# Fitting a helical minibinder to the loops and strands of a cupin

A surface made of loops and exposed strands poses a mixed chemical problem. Its valines, prolines and aromatic rings offer nonpolar area to bury, but between them lie backbone groups and polar side chains that need hydrogen bonds, whether from water or from a binder. The site here is such a surface, on a bacterial Cupin 2 conserved barrel domain protein.

Target sequence: MAFALLLKVKDSMRTLPLALLSLLLLSGAQAQTTTATAAPNVAPGLSISHAGVRPVVAGSPKFFTGNAKVEQLFPVSAPSRVSGGIVTFAPGARSAWHTHPLGQVLIITAGTGRVQMEGGPIQVVHVGDVVIIPAHVKHWHGAAPDSSMSHIAIQDNLDGDAVDWLEPVTDQQYNGGK

Starting minibinder, 68 residues: SDSEEAEELEMMIEMLLNQAKDPEDQARLQQIRQIFQEAKKGGKMNKETLEEIRKLLADYLQDNQNFI

Structure prediction before any mutation:
Amino acid sequence: MAFALLLKVKDSMRTLPLALLSLLLLSGAQAQTTTATAAPNVAPGLSISHAGVRPVVAGSPKFFTGNAKVEQLFPVSAPSRVSGGIVTFAPGARSAWHTHPLGQVLIITAGTGRVQMEGGPIQVVHVGDVVIIPAHVKHWHGAAPDSSMSHIAIQDNLDGDAVDWLEPVTDQQYNGGK
Amino acid sequence: SDSEEAEELEMMIEMLLNQAKDPEDQARLQQIRQIFQEAKKGGKMNKETLEEIRKLLADYLQDNQNFI
């Protein structure tokens, strides 16, 4: 029915001979043309989380040695499972040893940092560096002794779990001791 | 603006509620949402109220640092 009308408009096609078809469409439309079409899909809009609105909190001494500031950028929002935060470390400050069930990506945004996996060397990182930490790899990260450091942390969550916190990093370990 | 900040804080509350698995965390976030909604209904979403909501969220996040 609609296709015949469309073709007629497009190609100057013959009129349908039956007013019944018009009544059927009107019946369908007023009561029944058959489609009360479903409401059009409205795409979700974007959201902007502006800097300065989000809380900044002290890093818990359970999870950090020295002064750290923690800012959540975004929590998990289904169907995504990714979460993001910023950590800013004062000189000499660092996380505890920890793992991530699905790994973590760090993006260094300011200062000079240190990262280490268990059994590996301490590695120095700078602004623009990207640290890719595989799932279940025990590691820590923090600021250098003479510089602050900020990084973005991005991690997938496994059933709402982003991290497994372990023991504090001692001064001996931080300074490269065994 | 205050209205943009309110929308962002509301979004943060709802996203945290959708993520929270622990019933105690859910209840705490639901209380924050209720405070937000009552202020919104009362037309009292001014800077002082927004700062109070931010502080409640900061206190929650201080206690819940497993997102990183």

None of these binders has been made or assayed, so all structures and effects on binding are predictions.

In the starting model, the binder's first helix runs past target Ser49, His50 and Val53 and on to Pro75. Its third helix covers target Pro55 and Val57. Its tail, from Gln65 to Ile68, reaches target Phe63, Val70, Gln104 and Trp165.

## The first helix beside target Pro75

The first design, M12L+L16N, makes the modelled interaction stronger. Both positions lie in the first helix. Binder Met12 rests against target Arg54 and Pro55, and leucine keeps only the Arg54 contact. Binder Leu16 touches target Pro75, whereas asparagine forms a hydrogen bond to Gln72. Elsewhere, binder Leu57 comes onto target Pro55, and binder Ile68 onto target Gly85.

Pairing a small amide with a glutamine is a plausible source of the gain, but the substitutions arrive together and neither can take the credit alone. Both are carried forward in the running best.

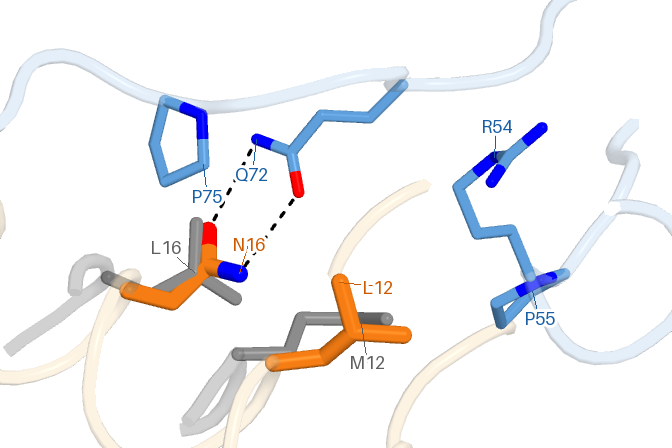
M12L+L16N beside target Arg54, Pro55, Gln72 and Pro75, with old side chains in gray, new ones in orange and target residues in blue. Dashes in these pictures mark polar contacts in a single prediction; the text goes by what most predictions agree on, which may be fewer bonds.

With M15L, the modelled interaction is essentially unchanged. Leucine lies against target Pro75 just as methionine does, which suggests that either nonpolar side chain can cover the ring. Binder Glu4 and Glu8 pick up hydrogen bonding to target His50 without evident benefit. The running best keeps Met15.

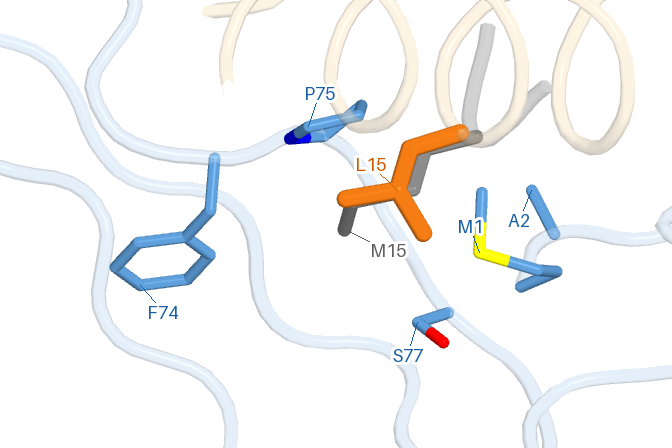
M15L, with target Phe74, Pro75 and Ser77 among the residues drawn.

## The third helix and the tail

Q62L weakens the modelled interaction. Binder Gln62, in the third helix, leans on target Val57 and makes a hydrogen bond to the backbone of Ala58. Leucine touches both residues, but its side chain cannot make that bond. The exposed backbone of this loop probably prefers a polar partner to extra hydrocarbon, and Gln62 stays.

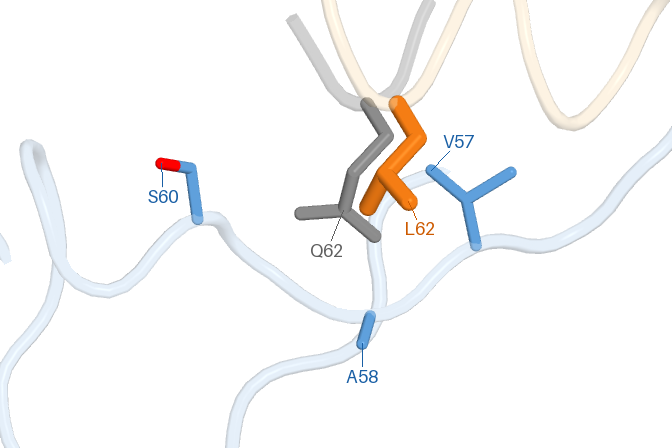
Q62L next to target Val57, Ala58 and Ser60.

The modelled interaction gets much weaker with L12K+Q65L. In the first helix, Leu12's contact with target Arg54 gives way to a lysine that only grazes target Asp159. In the tail, Gln65 bonds to the backbone of target Ala58 and Ser60, while its replacement settles among target Phe63, Phe64, Val70 and Trp165.

Those are natural neighbours for leucine, but the whole binder shifts. Its Glu8 leaves target His50 and Val53, and new salt bridges, from binder Lys21 to target Asp164 and binder Asp22 to target Lys62, do not compensate. The new charge, the lost backbone bonds or both could be responsible. Neither substitution is kept.

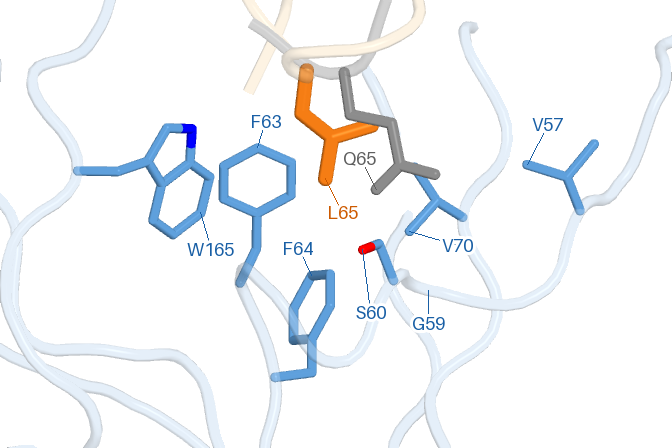
Q65L amid target Ser60, Phe63, Phe64, Val70 and Trp165.

I68H, at the binder's C terminus, gives a weaker modelled interaction than the running best. Isoleucine sits against target Val70 and Gly85, with its backbone bonded to Gln104. Histidine lies against target Trp165 instead. The neighbours suffer too: binder Asn66 loses target Val163 and Trp165, and the backbone of binder Phe67 loses its bond to target Ser83. The branched aliphatic side chain seems to help seat the whole tail, and it is retained.

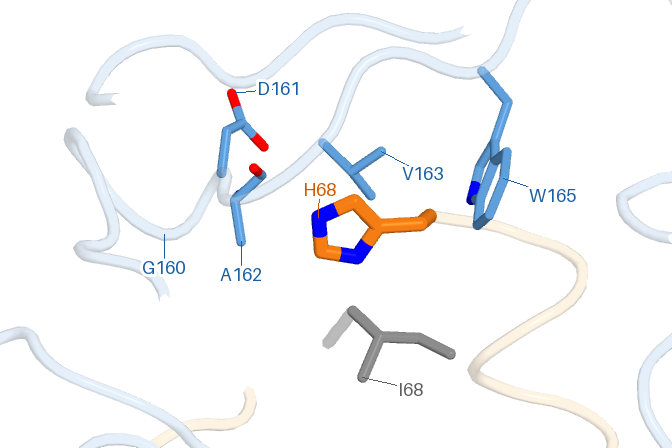
I68H near target Ala162, Val163 and Trp165, with the old binder laid onto the new pose.

## The asparagines facing target Gln72 and Trp165

With N16V, the modelled interaction weakens. Valine restores a nonpolar contact with target Pro75, like that of the original leucine, but gives up the hydrogen bond to Gln72. Other contacts rearrange: binder Met11 gains target Ser47, for instance, while binder Leu9 and Leu61 lose target Val53 and Gln72, respectively. Since only position 16 changes, this supports the idea that its amide contributes to the earlier gain. Asn16 remains.

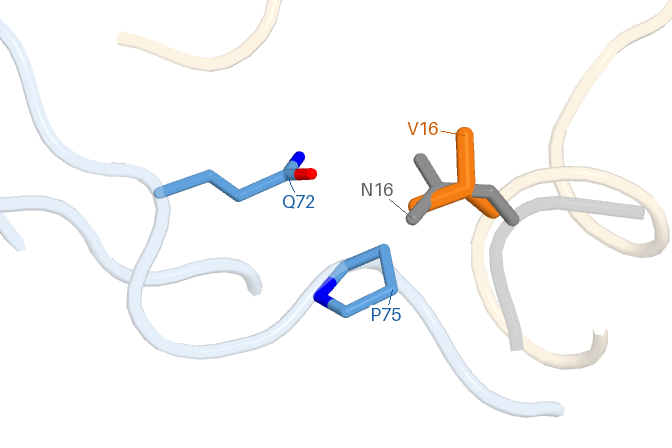
N16V with target Gln72 and Pro75.

N66W makes the modelled interaction weaker. In the tail, Asn66 touches target Val163 and forms a hydrogen bond to Trp165. Tryptophan, for all its surface, merely brushes target Ala162 and Val163. Binder Ile68 moves from target Gly85 to Phe64, Val87 and Trp165, and binder Phe67 loses its backbone bond to target Ser83. The bulky ring apparently rearranges the tail at a cost that the new packing does not repay, so the running best keeps Asn66.

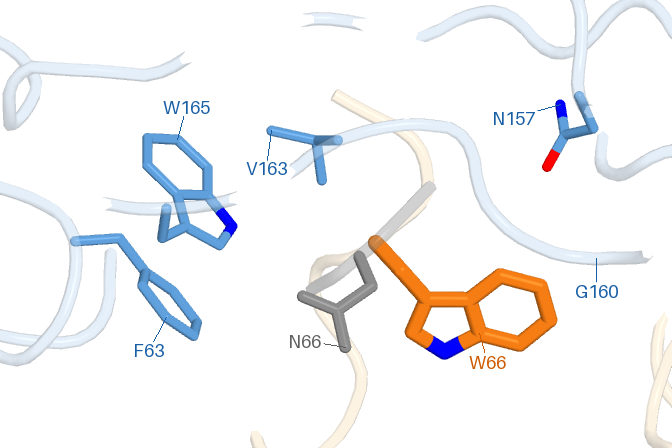
N66W among target Phe63, Asn157, Gly160, Val163 and Trp165.

## Along the helices

The design carrying I13A has a much stronger modelled interaction. Position 13 is in the first helix, and neither isoleucine nor alanine makes a lasting contact with the target. The changes appear nearby: binder Glu8 adds hydrogen bonding to target His50, binder Leu9 reaches target Pro55, and binder Met11 reaches target Ser47. In the tail, Ile68 loses target Gly85.

Alanine favors helical structure, and its smaller size may let the helix settle differently against the rest of the binder. That is an inference, and the contacts alone do not explain so large a gain. Ala13 joins Leu12 and Asn16 in the running best.

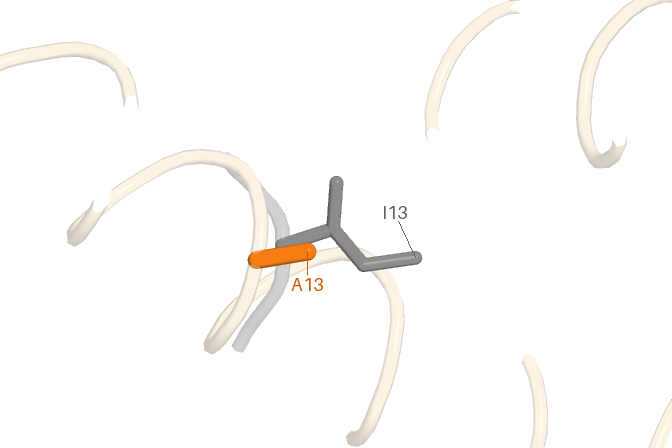
I13A, with no target residue close enough to be drawn.

Against this new running best, N16M+Q62E weakens the modelled interaction. Binder Asn16 now both bonds to target Gln72 and touches Pro75, while methionine makes only glancing contact with them. Binder Glu62 keeps target Val57 but loses the bond to the Ala58 backbone. A carboxylate cannot donate a hydrogen bond as an amide can, which may account for that loss. Both changes echo the single substitutions at these positions, though their shares cannot be separated, and both are dropped.

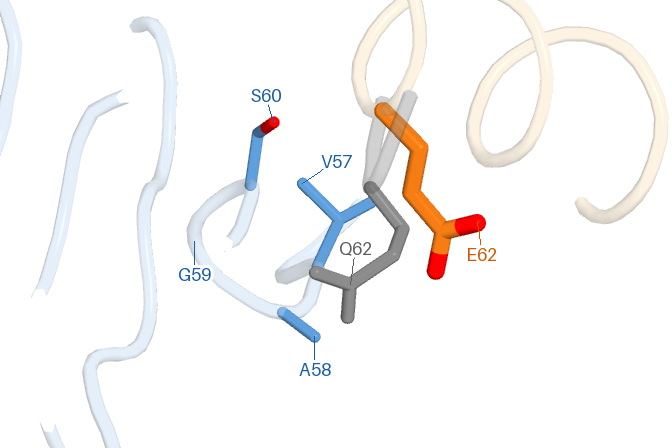
Q62E beside target Val57, Ala58, Gly59 and Ser60.

M15L, now in the presence of Ala13, leaves the modelled interaction about where it is. Either side chain covers target Pro75, and the other contacts hold steady. Met15 stays in the running best.

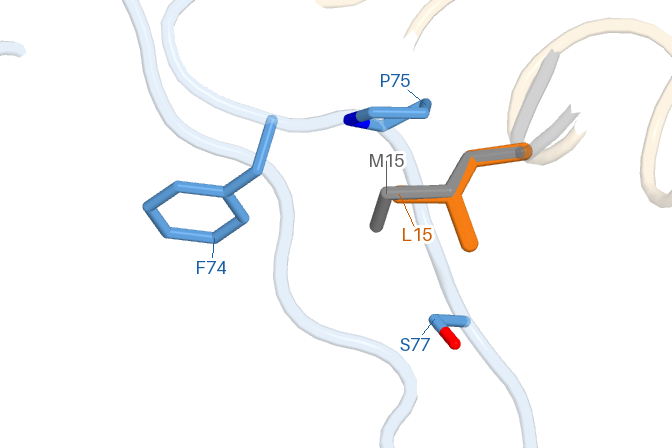
M15L alongside target Phe74, Pro75 and Ser77.

## The C terminus against the barrel

A weaker modelled interaction follows from Q19M+I68S. In the first helix, methionine keeps Gln19's contact with target Pro75 and adds Val76. At the terminus, serine leaves target Val70 for a polar cluster, bonding to His98, Gln104 and His141 and, through its backbone, to His151. Meanwhile binder Asn66 loses its bond to target Trp165, and binder Phe67 trades target Glu71 and Ser83 for Gly85 and Val87.

New hydrogen bonds must pay for the water they displace, and these also come with a rearranged tail. That could explain the result, although a cost from Met19 cannot be excluded. Neither substitution is carried forward.

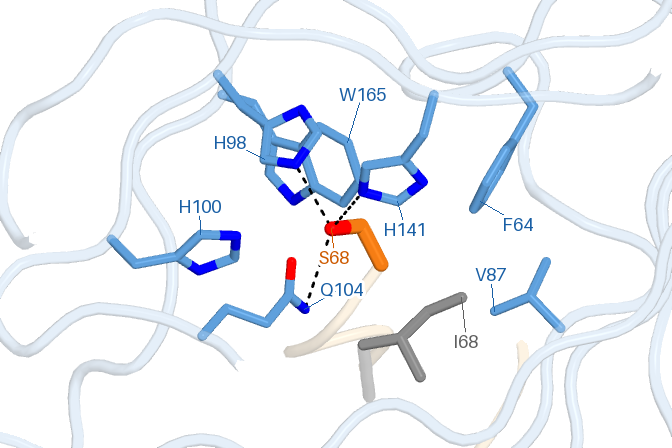
I68S with target His98, His100, Gln104, His141 and Trp165 among its surroundings.

Under I68K, the modelled interaction gets weaker. Lysine gives up isoleucine's contacts with target Val70 and Gln104 and scarcely reaches Gly160. Binder Asn66 gains target Phe63, but binder Phe67 loses its packing against target Glu71 and Gln72 and its backbone bond to Gln155. Histidine, serine and lysine all leave target Val70 and all come with a disturbed Phe67, which argues that isoleucine holds the tail in register. It stays.

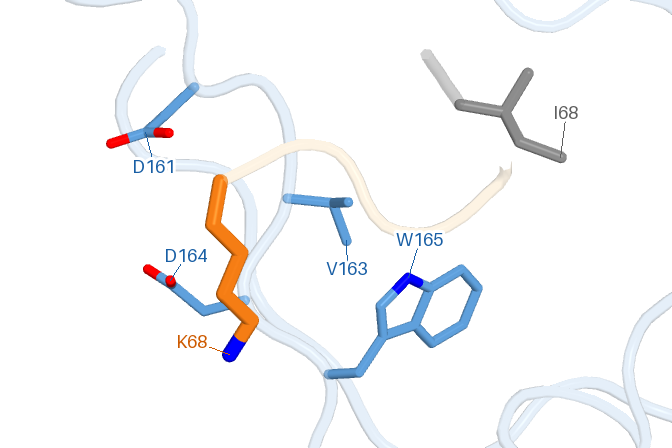
I68K near target Asp161, Val163, Asp164 and Trp165, with the old binder laid onto the new pose.

## The target loop from Ser47 to Pro55

L9Q makes the modelled interaction far weaker. Binder Leu9, in the first helix, lies across target Val53 and Pro55, a small nonpolar patch well suited to leucine. The glutamine variant cannot be placed reliably on the target, so there are no new contacts to interpret. Presumably an amide is a poor cover for this patch, and the running best keeps Leu9.

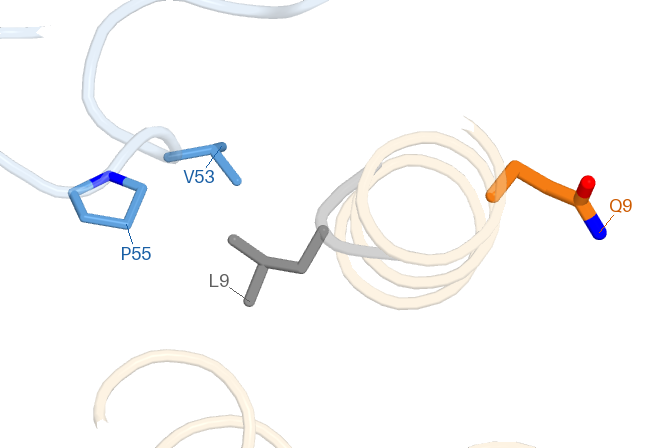
L9Q at target Val53 and Pro55, with the variant laid onto the earlier design's pose.

M11K+M15L brings no appreciable change in the modelled interaction. Binder Met11 rests on target Ser47 and Ser49, whereas lysine only skims Ser47. Binder Leu15 keeps target Pro75 and adds Ser77. Among other adjustments, binder Leu12 gains target Pro75, binder Leu9 loses target Pro55, and the backbone of binder Ile68 loses target Gln104. Given that M15L is neutral alone, position 11 appears tolerant, perhaps because a lysine there can keep its charge in water. The running best is unchanged.

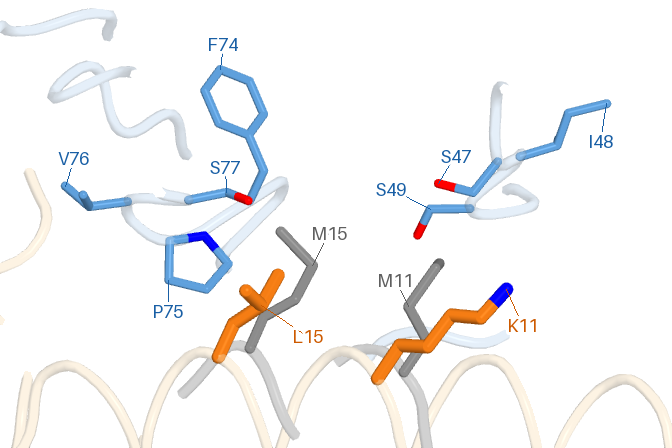
M11K+M15L beside target Ser47, Ser49, Pro75 and Ser77.

With L57M in the third helix, the modelled interaction weakens. Both side chains contact target Pro55. Binder Gln62 gains packing against target Ala58, while binder Glu8 loses some hydrogen bonding to target His50. These changes offer no clear explanation, though the more flexible methionine may hold its place against the proline less firmly. Leu57 is kept.

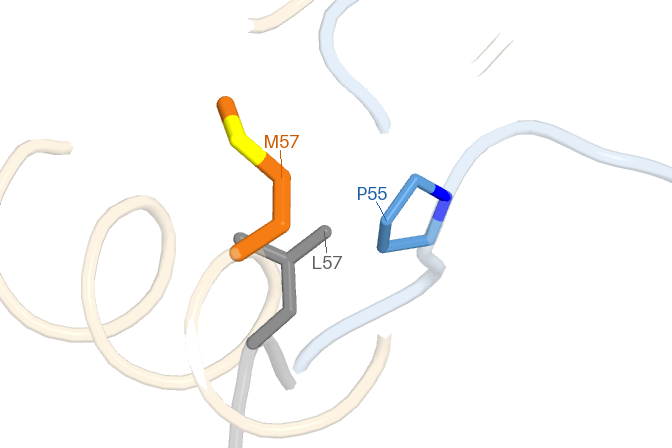
L57M against target Pro55.

## The interface as a whole

The best design overall is M12L+I13A+L16N, whose modelled interaction is much stronger than that of the starting binder and whose interface is predicted with confidence.

Final sequence: SDSEEAEELEMLAEMNLNQAKDPEDQARLQQIRQIFQEAKKGGKMNKETLEEIRKLLADYLQDNQNFI

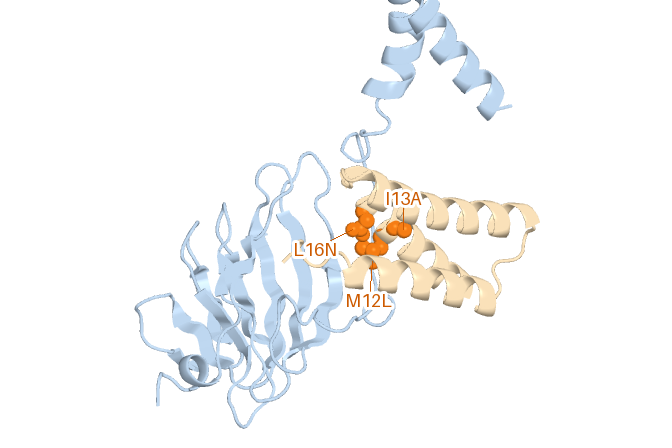
The final complex, with the target in pale blue, the binder in pale orange and the side chains that differ from the start as orange spheres.

The predictions favor aliphatic side chains on the target's small nonpolar patches: binder Leu9 over target Val53 and Pro55, binder Leu57 on target Pro55, and binder Ile68 against target Val70. Where the target offers hydrogen bonds, they favor amides, with binder Asn16, Gln62 and Asn66 meeting target Gln72, the Ala58 backbone and Trp165, respectively. Binder Gln65 probably belongs in this group, although it is changed only in a pair. Binder Glu8, Arg54, Leu61 and Phe67 also contribute contacts, but no design tests alternatives to them.

Away from the contact surface, the predictions strongly prefer alanine to isoleucine at binder position 13. Position 15 accepts methionine or leucine, and position 11 appears to accept lysine. The changes to avoid are polar or charged residues at positions 9 and 68, methionine at 57, and the exchange of a hydrogen-bonding amide for a hydrophobic side chain, even where that exchange adds packing.